Target, single-stranded DNA-binding protein from Terriglobia: MLGLNNVQIIGNLGGAPDMKFLNDGKSHVVNFSVAVNERWKNRDGEPQERTTWLRVAAFNGIGQACAEHLSCGDGVYVEGRLQVREYEDKAGNARTSVEVVASKVRFLGRGNNHSEEKRPVPGQPKAKREQPLEPPMNESGTDSDVPF

Starting design, a 75-residue minibinder: SELEEFVRPFDTADDALGGLYYEGTRSGYSADEIIRELRMVADFMIDEKGWDRDEVEKHFNHFAQMLREEAAAAQ

Folding the sequences together gives this model.
């Protein structure tokens, strides 16, 4: 079961951490996505950019700390083990789940406008921020097949 | 070793054993397989890393019990 499997990433959260309790009412897992941004120049010298989205699962104490300290846009260092699982969704489609199961997390600082100075002083409704923070789920099936 | 590399980043036994429990149950391992791995990691924490035996055994027993109950319910 154990082999050498270690992944280290640095990036920014795509949304608030999501906490779910297990059936013992005490254990819990916290999920969030991390955007890893990369920049380089191609053969023609043109700037290129890529964002890789990685799902993170953090169990118990690590997860609790993430839920308490992280918000959308915050910088994070994550070290953990890569899990890749095949599954079939409700529509019968073969799917691949890629997840980093965290063993260590460091909080690298707040994203912009977390809670510091950003007040909706003009009274504008703030819930109208329609920004997809994570990749789309799927288009042909339902989202109820998401594993834990 | 794989054990040292697995345990090294964790600050607590609960996090390490919990992470292994989480990984094992999502990867389709049997309860017995996961319990054997939990035992091996727990022994390493105690014997090689000097972690508190009572604390490590408490968390090992907790996750082992969860696995046994889950296996019985799935029968």
């Amino acid at each position: 079961m154990l082999g050498l499997n270690n992944v280290q990433i640095i990036g920014n959260l795509g949304g608030a951490p999501d906490m779910k309790f297990l059936n013992d009412g005490k254990s819990h897992v916290v999920n969030f996505s991390v955007a890893v941004n990369e920049r380089w120049k191609n053969r023609d010298g043109e700037p290129q950019e890529r964002t890789t989205w990685l799902r993170v699962a953090a169990f118990n104490g690590i997860g609790q700390a993430c839920a308490e300290h992280l918000s959308c846009g915050d910088g994070v260092y994550v070290e953990g083990r890569l899990q890749v699982r095949e599954y079939e969704d409700k529509a019968g489609n073969a799917r691949t789940s890629v997840e980093v199961v965290a063993s260590k997390v460091r909080f690298l600082g707040r994203g912009n406008n977390h809670s510091e100075e950003k007040r909706p002083v003009p009274g504008q409704p703030k819930a109208k921020r329609e920004q997809p923070l994570e990749p789309p789920m799927n288009e042909s099936g339902t989202d109820s097949d998401v594993p834990f | 070793s794989e054990l040292e590399e697995f345990v090294r980043p964790f600050d607590t036994a609960d996090d390490a054993l919990g992470g292994l429990y989480y990984e094992g149950t999502r990867s389709g391992y049997s309860a017995d397989e996961i319990i054997r791995e939990l035992r091996m990691v727990a022994d390493f924490m105690i014997d090689e890393k000097g972690w508190d035996r009572d604390e490590v055994e408490k968390h090992f027993n907790h996750f082992a019990q969860m696995l046994r109950e889950e296996a019985a319910a799935a029968q």

All structures and effects on binding described here were computed predictions, and none was measured.

Round 1 made the replacement G19→N in helix 2 of the binder. Against the starting design, it likely lost on binding by a wide margin. G19 had only grazed target F59 and V101, and with asparagine there the binder could not be placed reliably. The added side chain may have been hard to accommodate in this sequence, but no contacts were available to confirm that. The starting design was kept.

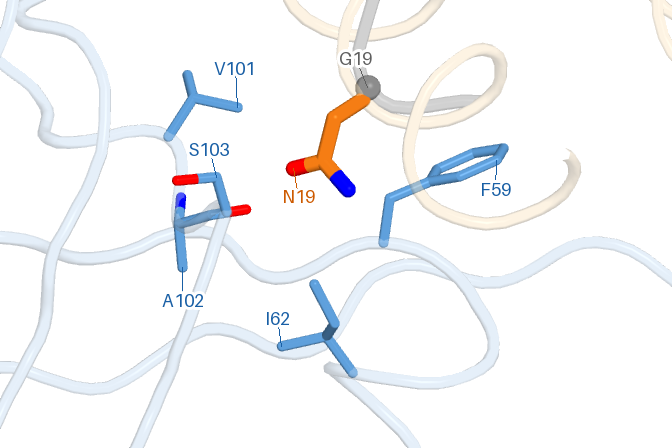
Binder G19→N near target F59, I62, V101, A102 and S103, with the old side chain gray, the new one orange and target residues blue. Only one of the repeated predictions is pictured each time, with dashes for its possible hydrogen bonds; a bond that most other predictions lack is treated as absent in the text.

Round 2 combined R26→M in helix 2 with F63→Y in helix 4. The computed outcome was strongly positive for binding. Binder R26 had formed a salt bridge with target E99 and a backbone hydrogen bond to target R85, but had also held its positive charge close to that arginine. The neutral M26 rested against target R85 and F148, plausibly relieving the repulsion, while Y63 lay against target F59 as F63 had. Hydrogen bonds from binder D14, D15 and Y22 disappeared, and binder E70 came near the like-charged target D24. Neither replacement could be credited alone, and both were carried forward.

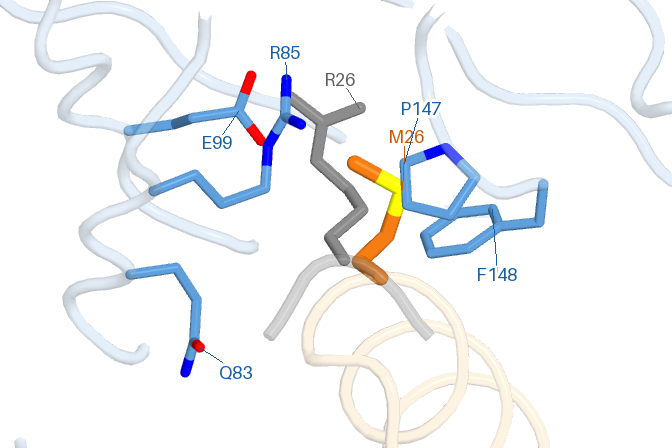
Binder R26→M with target Q83, R85, E99, P147 and F148.

Round 3 paired S27→D in helix 2 with H59→F in helix 4. The predicted verdict was greatly reduced binding relative to the best design so far. Binder S27 had hydrogen-bonded to target Q83, whereas D27 formed a salt bridge with target R85. Binder position 59 made no lasting target contact in either form. The new charge pair may have been a poor trade, or phenylalanine may have disturbed the binder itself. Both were dropped.

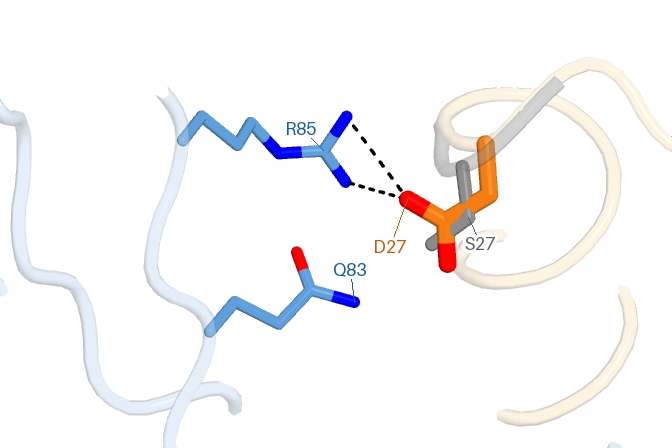
Binder S27→D beside target Q83 and R85.

Round 4 tried Y21→D in helix 2 and Y29→L in the following loop. With these replacements, recognition of the target was expected to deteriorate sharply. Binder Y21 had leaned on target F59, and Y29 on target M1, but the variant had no dependable binding position. Putting a carboxylate where a ring had met a hydrophobic surface was a plausible cost, though inseparable from the loop change. Neither was kept.

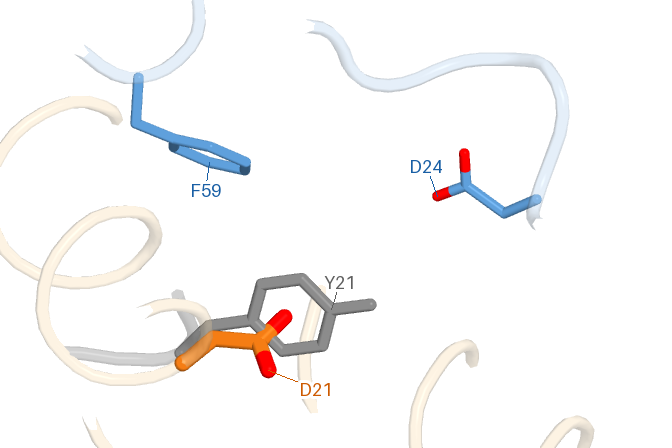
Binder Y21→D, laid onto the earlier design's pose, with target D24 and F59.

Round 5 introduced E2→Y in helix 1. Judged against the best design so far, it conferred essentially no change in predicted binding. Binder E2 had touched target G3, and the tyrosine lay against target L2 and L4 instead. Binder E37 gained a hydrogen bond to the backbone of target L2, while binder M26 lost contact with target R85. These shifts may have cancelled out, and E2 stayed.

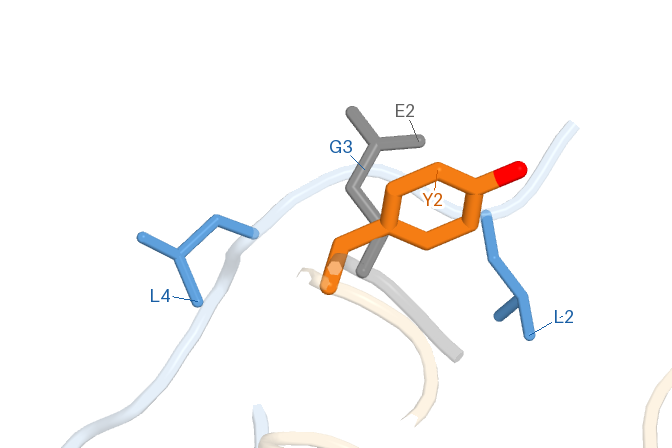
Binder E2→Y beside target L2, G3 and L4.

Round 6 made Y22→H in helix 2. Against the best design so far, it likely lost heavily on binding. Binder Y22 had covered a hydrophobic patch on the target's strands, formed by V29, A57, F59 and V101. Histidine reached only F59 of that patch and hydrogen-bonded to target N60, while binder Y21 and Y63 both came away from F59. The smaller, more polar ring apparently could neither fill the site nor support its aromatic neighbors. Y22 was retained.

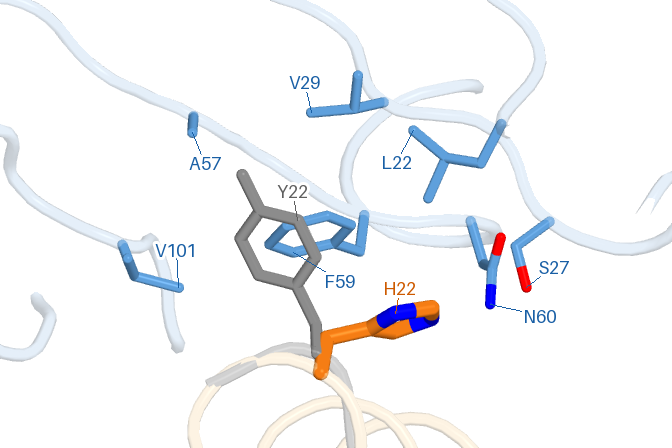
Binder Y22→H among target V29, A57, F59, N60 and V101.

Round 7 combined F10→W, in the loop after helix 1, with Y21→Q. The computed outcome was strongly negative for binding. Binder F10 had sat against target I62 and S103, and Y21 against target F59. The variant's placement was too uncertain to read contacts from. Crowding by tryptophan and loss of the ring at 21 were both possible causes, and the pair was discarded.

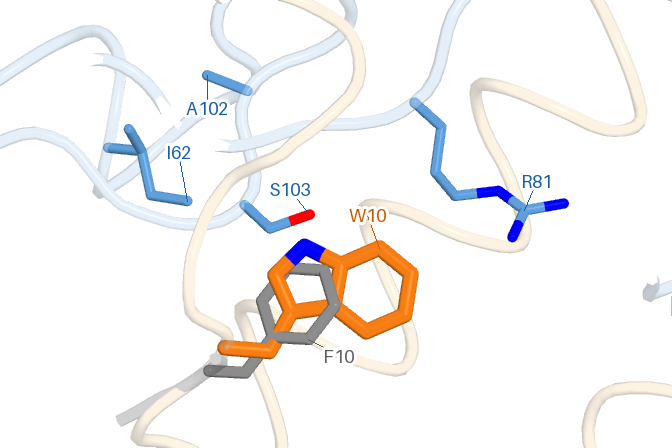
Binder F10→W, laid onto the earlier design's pose, with target I62, R81, A102 and S103.

Round 8 tested E2→D with D15→N in helix 2. The modelled verdict was much weaker binding. Binder E2 had contacted target G3, and D15 target I62. One replacement merely shortened an acid and the other neutralized one, yet no trustworthy complex emerged. The earlier contacts did not explain so large an effect. Neither change was adopted.

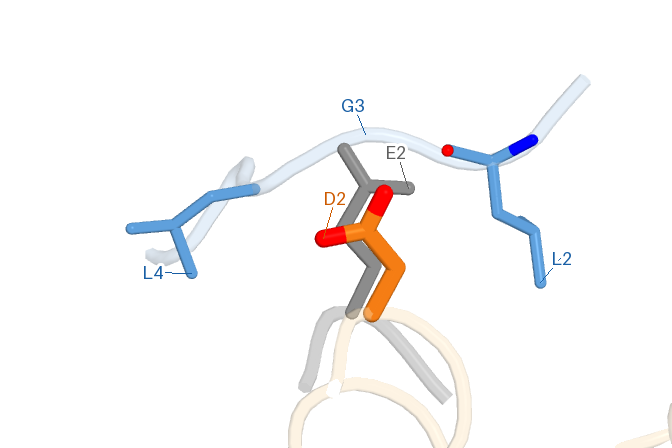
Binder E2→D near target L2, G3 and L4.

Round 9 joined D11→S, in the loop after helix 1, to Y22→M. With both made, recognition of the target was predicted to deteriorate severely. Binder D11 had formed a salt bridge with target K104, and Y22 had covered the patch around target F59. The variant found no well-defined position. Serine lacks the charge and methionine the flat ring, so either could have been responsible. Both were set aside.

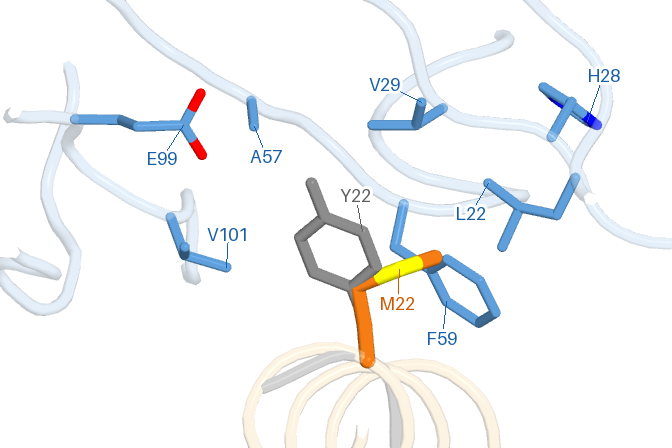
Binder Y22→M, laid onto the earlier design's pose, with target L22, V29, A57, F59 and V101.

Round 10 brought back E2→Y, now with E37→N in helix 3. Judged against the best design so far, the pair conferred diminished predicted binding. In place of the E2 contact with target G3, Y2 only brushed target L2 and L4. Binder N37 touched target L2, where E37 had touched M1. Since E2→Y alone had tied on the same background, the loss pointed to E37→N or to its interplay with the tyrosine. The pair was not kept.

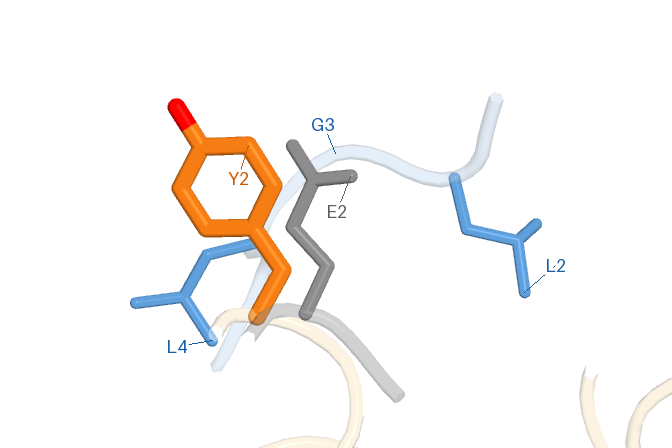
Binder E2→Y with target L2, G3 and L4.

Round 11 repeated G19→N, this time on the design carrying M26 and Y63. Against the best design so far, it likely won on binding by a wide margin. Glycine had made only glancing contact with target F59, whereas N19 hydrogen-bonded to the backbone of target A102, in a strand. An amide side chain suits exposed backbone because it can both donate and accept hydrogen bonds. The contrast with round 1 suggested that R26→M, F63→Y or both had let the binder sit so that this bond could form. N19 was carried forward.

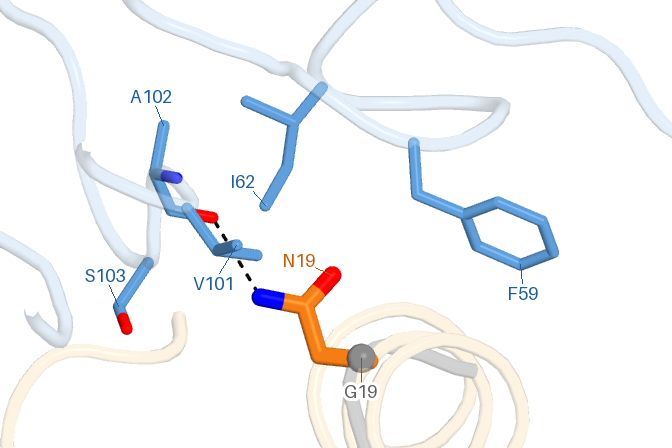
Binder G19→N with target F59, I62, V101, A102 and S103.

Round 12 paired R8→S in helix 1 with M26→L. The computed outcome, relative to the design that now held N19, was strongly negative for binding. Binder R8 had made a salt bridge with target E79, and M26 had rested on target R85. The variant could not be positioned with any certainty. Loss of the charge pair was a reasonable suspect, but a poor fit of the branched leucine was not excluded. Both were dropped.

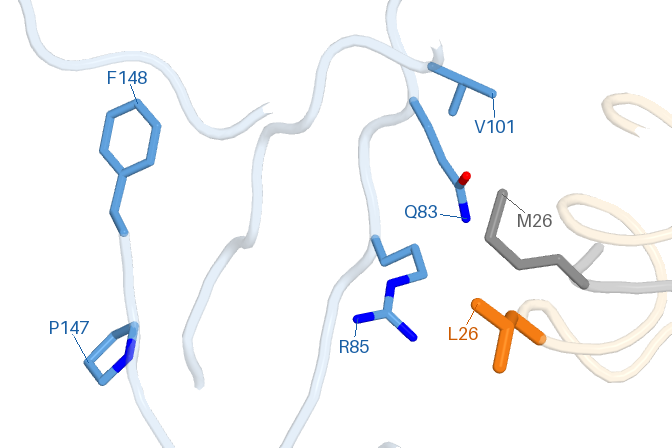
Binder M26→L near target Q83, R85, V101, P147 and F148.

Round 13 made E23→L in helix 2. The predicted verdict was greatly reduced binding. Binder E23 had lain against target R81 and V101, with a salt bridge to R81 and a hydrogen bond to target Q83. Leucine preserved the packing but neither polar interaction, and binder P9 gained a contact with target K104. Filling the space was evidently not enough at a site that seemed to need the carboxylate. E23 stayed.

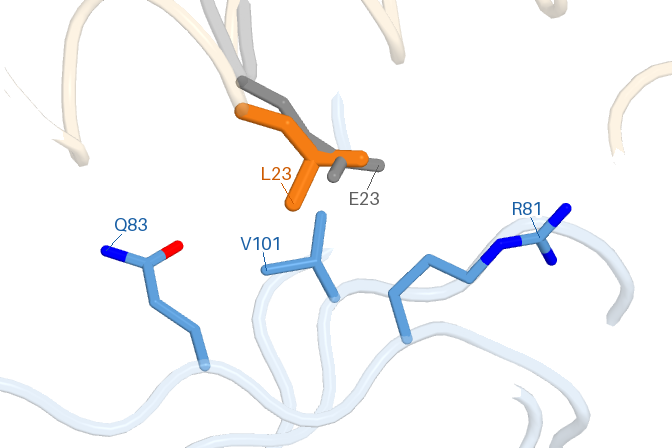
Binder E23→L beside target R81, Q83 and V101.

Round 14 tried E23→T with M26→W. With these in place, recognition of the target was expected to deteriorate markedly. Binder T23 hydrogen-bonded to target R81 and touched Q83 and V101, but lacked glutamate's salt bridge and its hydrogen bond to Q83. W26 extended beyond target R85 to Q83 and E99, and binder E70 no longer sat close to target D24. The missing charge at 23 fitted round 13, although tryptophan may have added a cost of its own. Neither was retained.

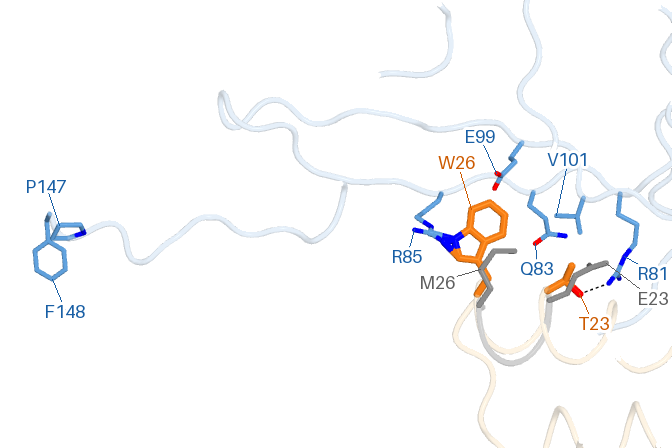
Binder E23→T and M26→W with target R81, Q83, R85, E99 and V101.

Round 15 combined D11→Q with Y21→L. Judged against the best design so far, they conferred much weaker modelled binding. Binder D11 had paired with target K104, while Y21 in this design both lay against target F59 and hydrogen-bonded to target D24. No reliable arrangement was obtained for the variant. Glutamine cannot form the salt bridge, and leucine has neither ring nor hydroxyl, so both may have contributed. The pair was rejected.

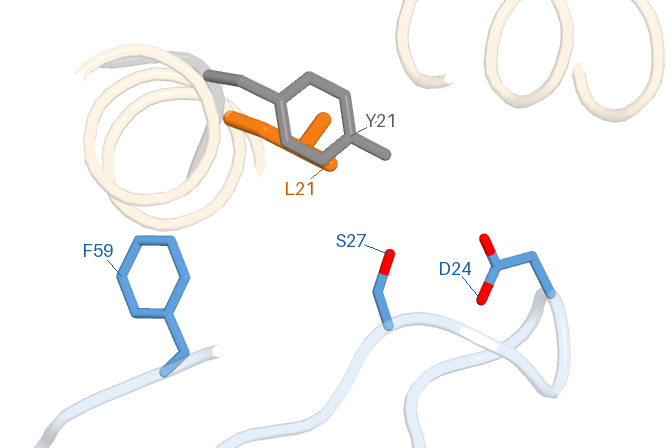
Binder Y21→L near target D24, S27 and F59.

Round 16 tested D15→S alone. Against the best design so far, it likely lost a great deal on binding. Binder D15 had rested against target I62, and with serine the binder's position became uncertain. That contact did not account for the size of the loss. Together with round 8, the result hinted that the aspartate's charge mattered, perhaps to the binder's own structure. D15 was kept.

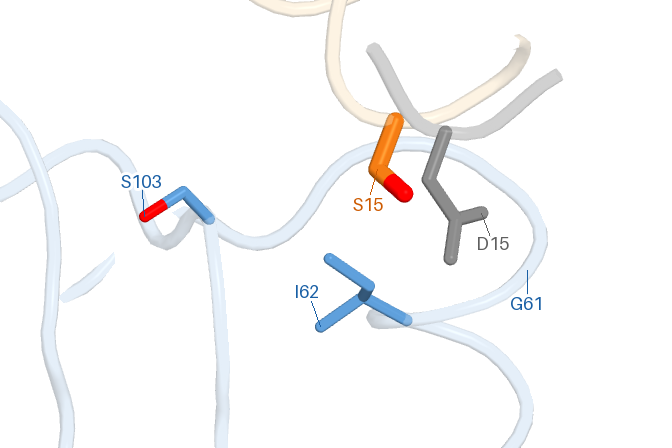
Binder D15→S beside target G61, I62 and S103.

Round 17 paired Y22→F with M66→N in helix 4. The computed outcome was strongly negative for binding. Binder Y22 had contacted target L22, V29, F59 and V101. Phenylalanine kept L22 and F59 but exchanged the valines for target S27 and N60. Binder N66 did not maintain methionine's contact with target D24, and binder E23 lost its hydrogen bond to target Q83. The ring appeared to have slid partly off the hydrophobic patch, though either replacement could have caused that. Both were discarded.

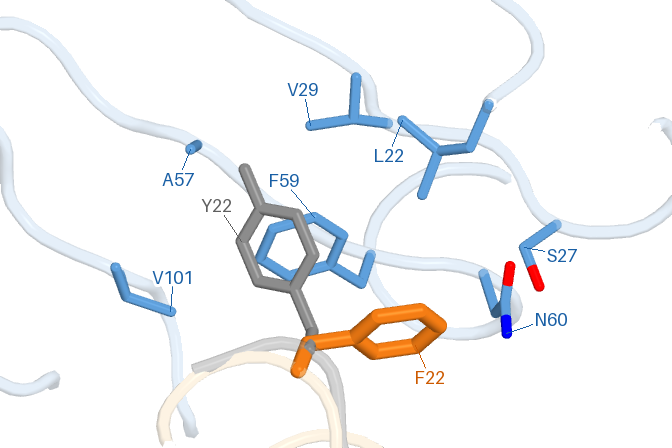
Binder Y22→F among target L22, S27, V29, F59, N60 and V101.

Round 18 made E2→M and F10→H. The predicted verdict was far weaker binding. Binder E2 had touched target G3, and F10 had nestled against target I62 and S103, but the variant gave no credible binding geometry. A polar histidine would be a less natural partner for isoleucine, although its effect was not separated from that of methionine. Neither was carried forward.

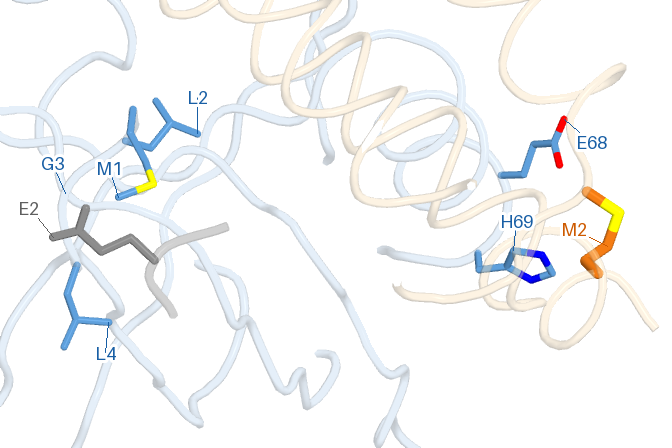
Binder E2→M, laid onto the earlier design's pose, with target M1, L2, G3, L4, E68 and H69.

Round 19 introduced M26→Q. With this replacement, recognition of the target was expected to continue about unaltered. Binder M26 had lain against target R85, which glutamine only skimmed. Close packing there therefore seemed dispensable, consistent with the idea that any benefit from R26→M had come from removing the positive charge. M26 was left in place.

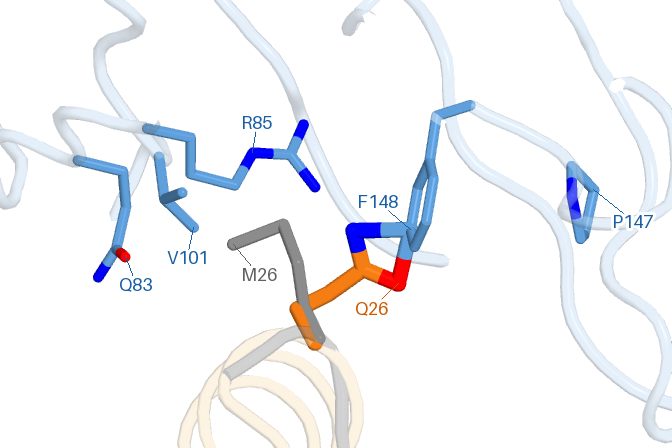
Binder M26→Q near target Q83, R85, V101, P147 and F148.

The best design overall came from round 11 and carried G19→N, R26→M and F63→Y. It was predicted to bind far better than the starting design, and its interface was modelled with confidence.

Final design: SELEEFVRPFDTADDALGNLYYEGTMSGYSADEIIRELRMVADFMIDEKGWDRDEVEKHFNHYAQMLREEAAAAQ

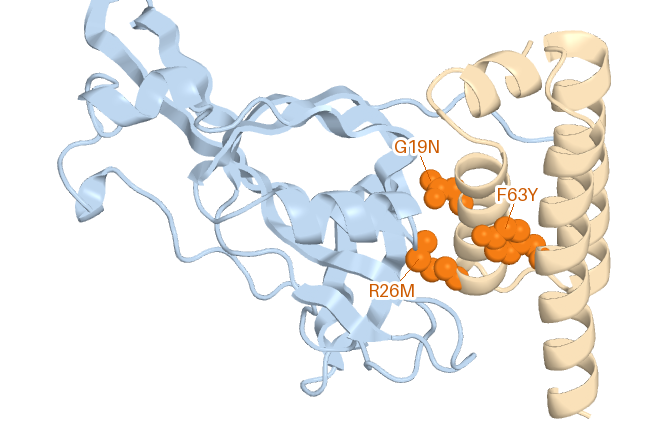
The whole final complex, with the target pale blue, the binder pale orange and the side chains from G19→N, R26→M and F63→Y as orange spheres.

The predictions favored a binder whose helix 2 brought both aromatic and polar side chains to the target's strands. Binder Y21, Y22 and Y63 gathered around target F59, with Y22 also covering target V29 and V101. Single replacements gave the firmest evidence: tyrosine was favored over histidine at binder position 22, glutamate over leucine at 23, facing target R81 and Q83, and aspartate over serine at 15. Asparagine at 19, bonded to the backbone of target A102, was favored only once M26 and Y63 were present. At binder position 26, beside target R85, neutral and flexible methionine or glutamine served about equally.

Around that center, the favored design kept binder F10 against target I62, binder E37 against target M1, and salt bridges from binder R8 and D11 to target E79 and K104, respectively. These positions, like Y21, were changed only in pairs, so their individual importance was less certain. Tyrosine at binder position 2 brought no predicted gain. The predictions argued against shrinking the aromatic side chains around target F59, against removing the acids at binder positions 15 and 23, and, more tentatively, against placing a positive charge beside target R85.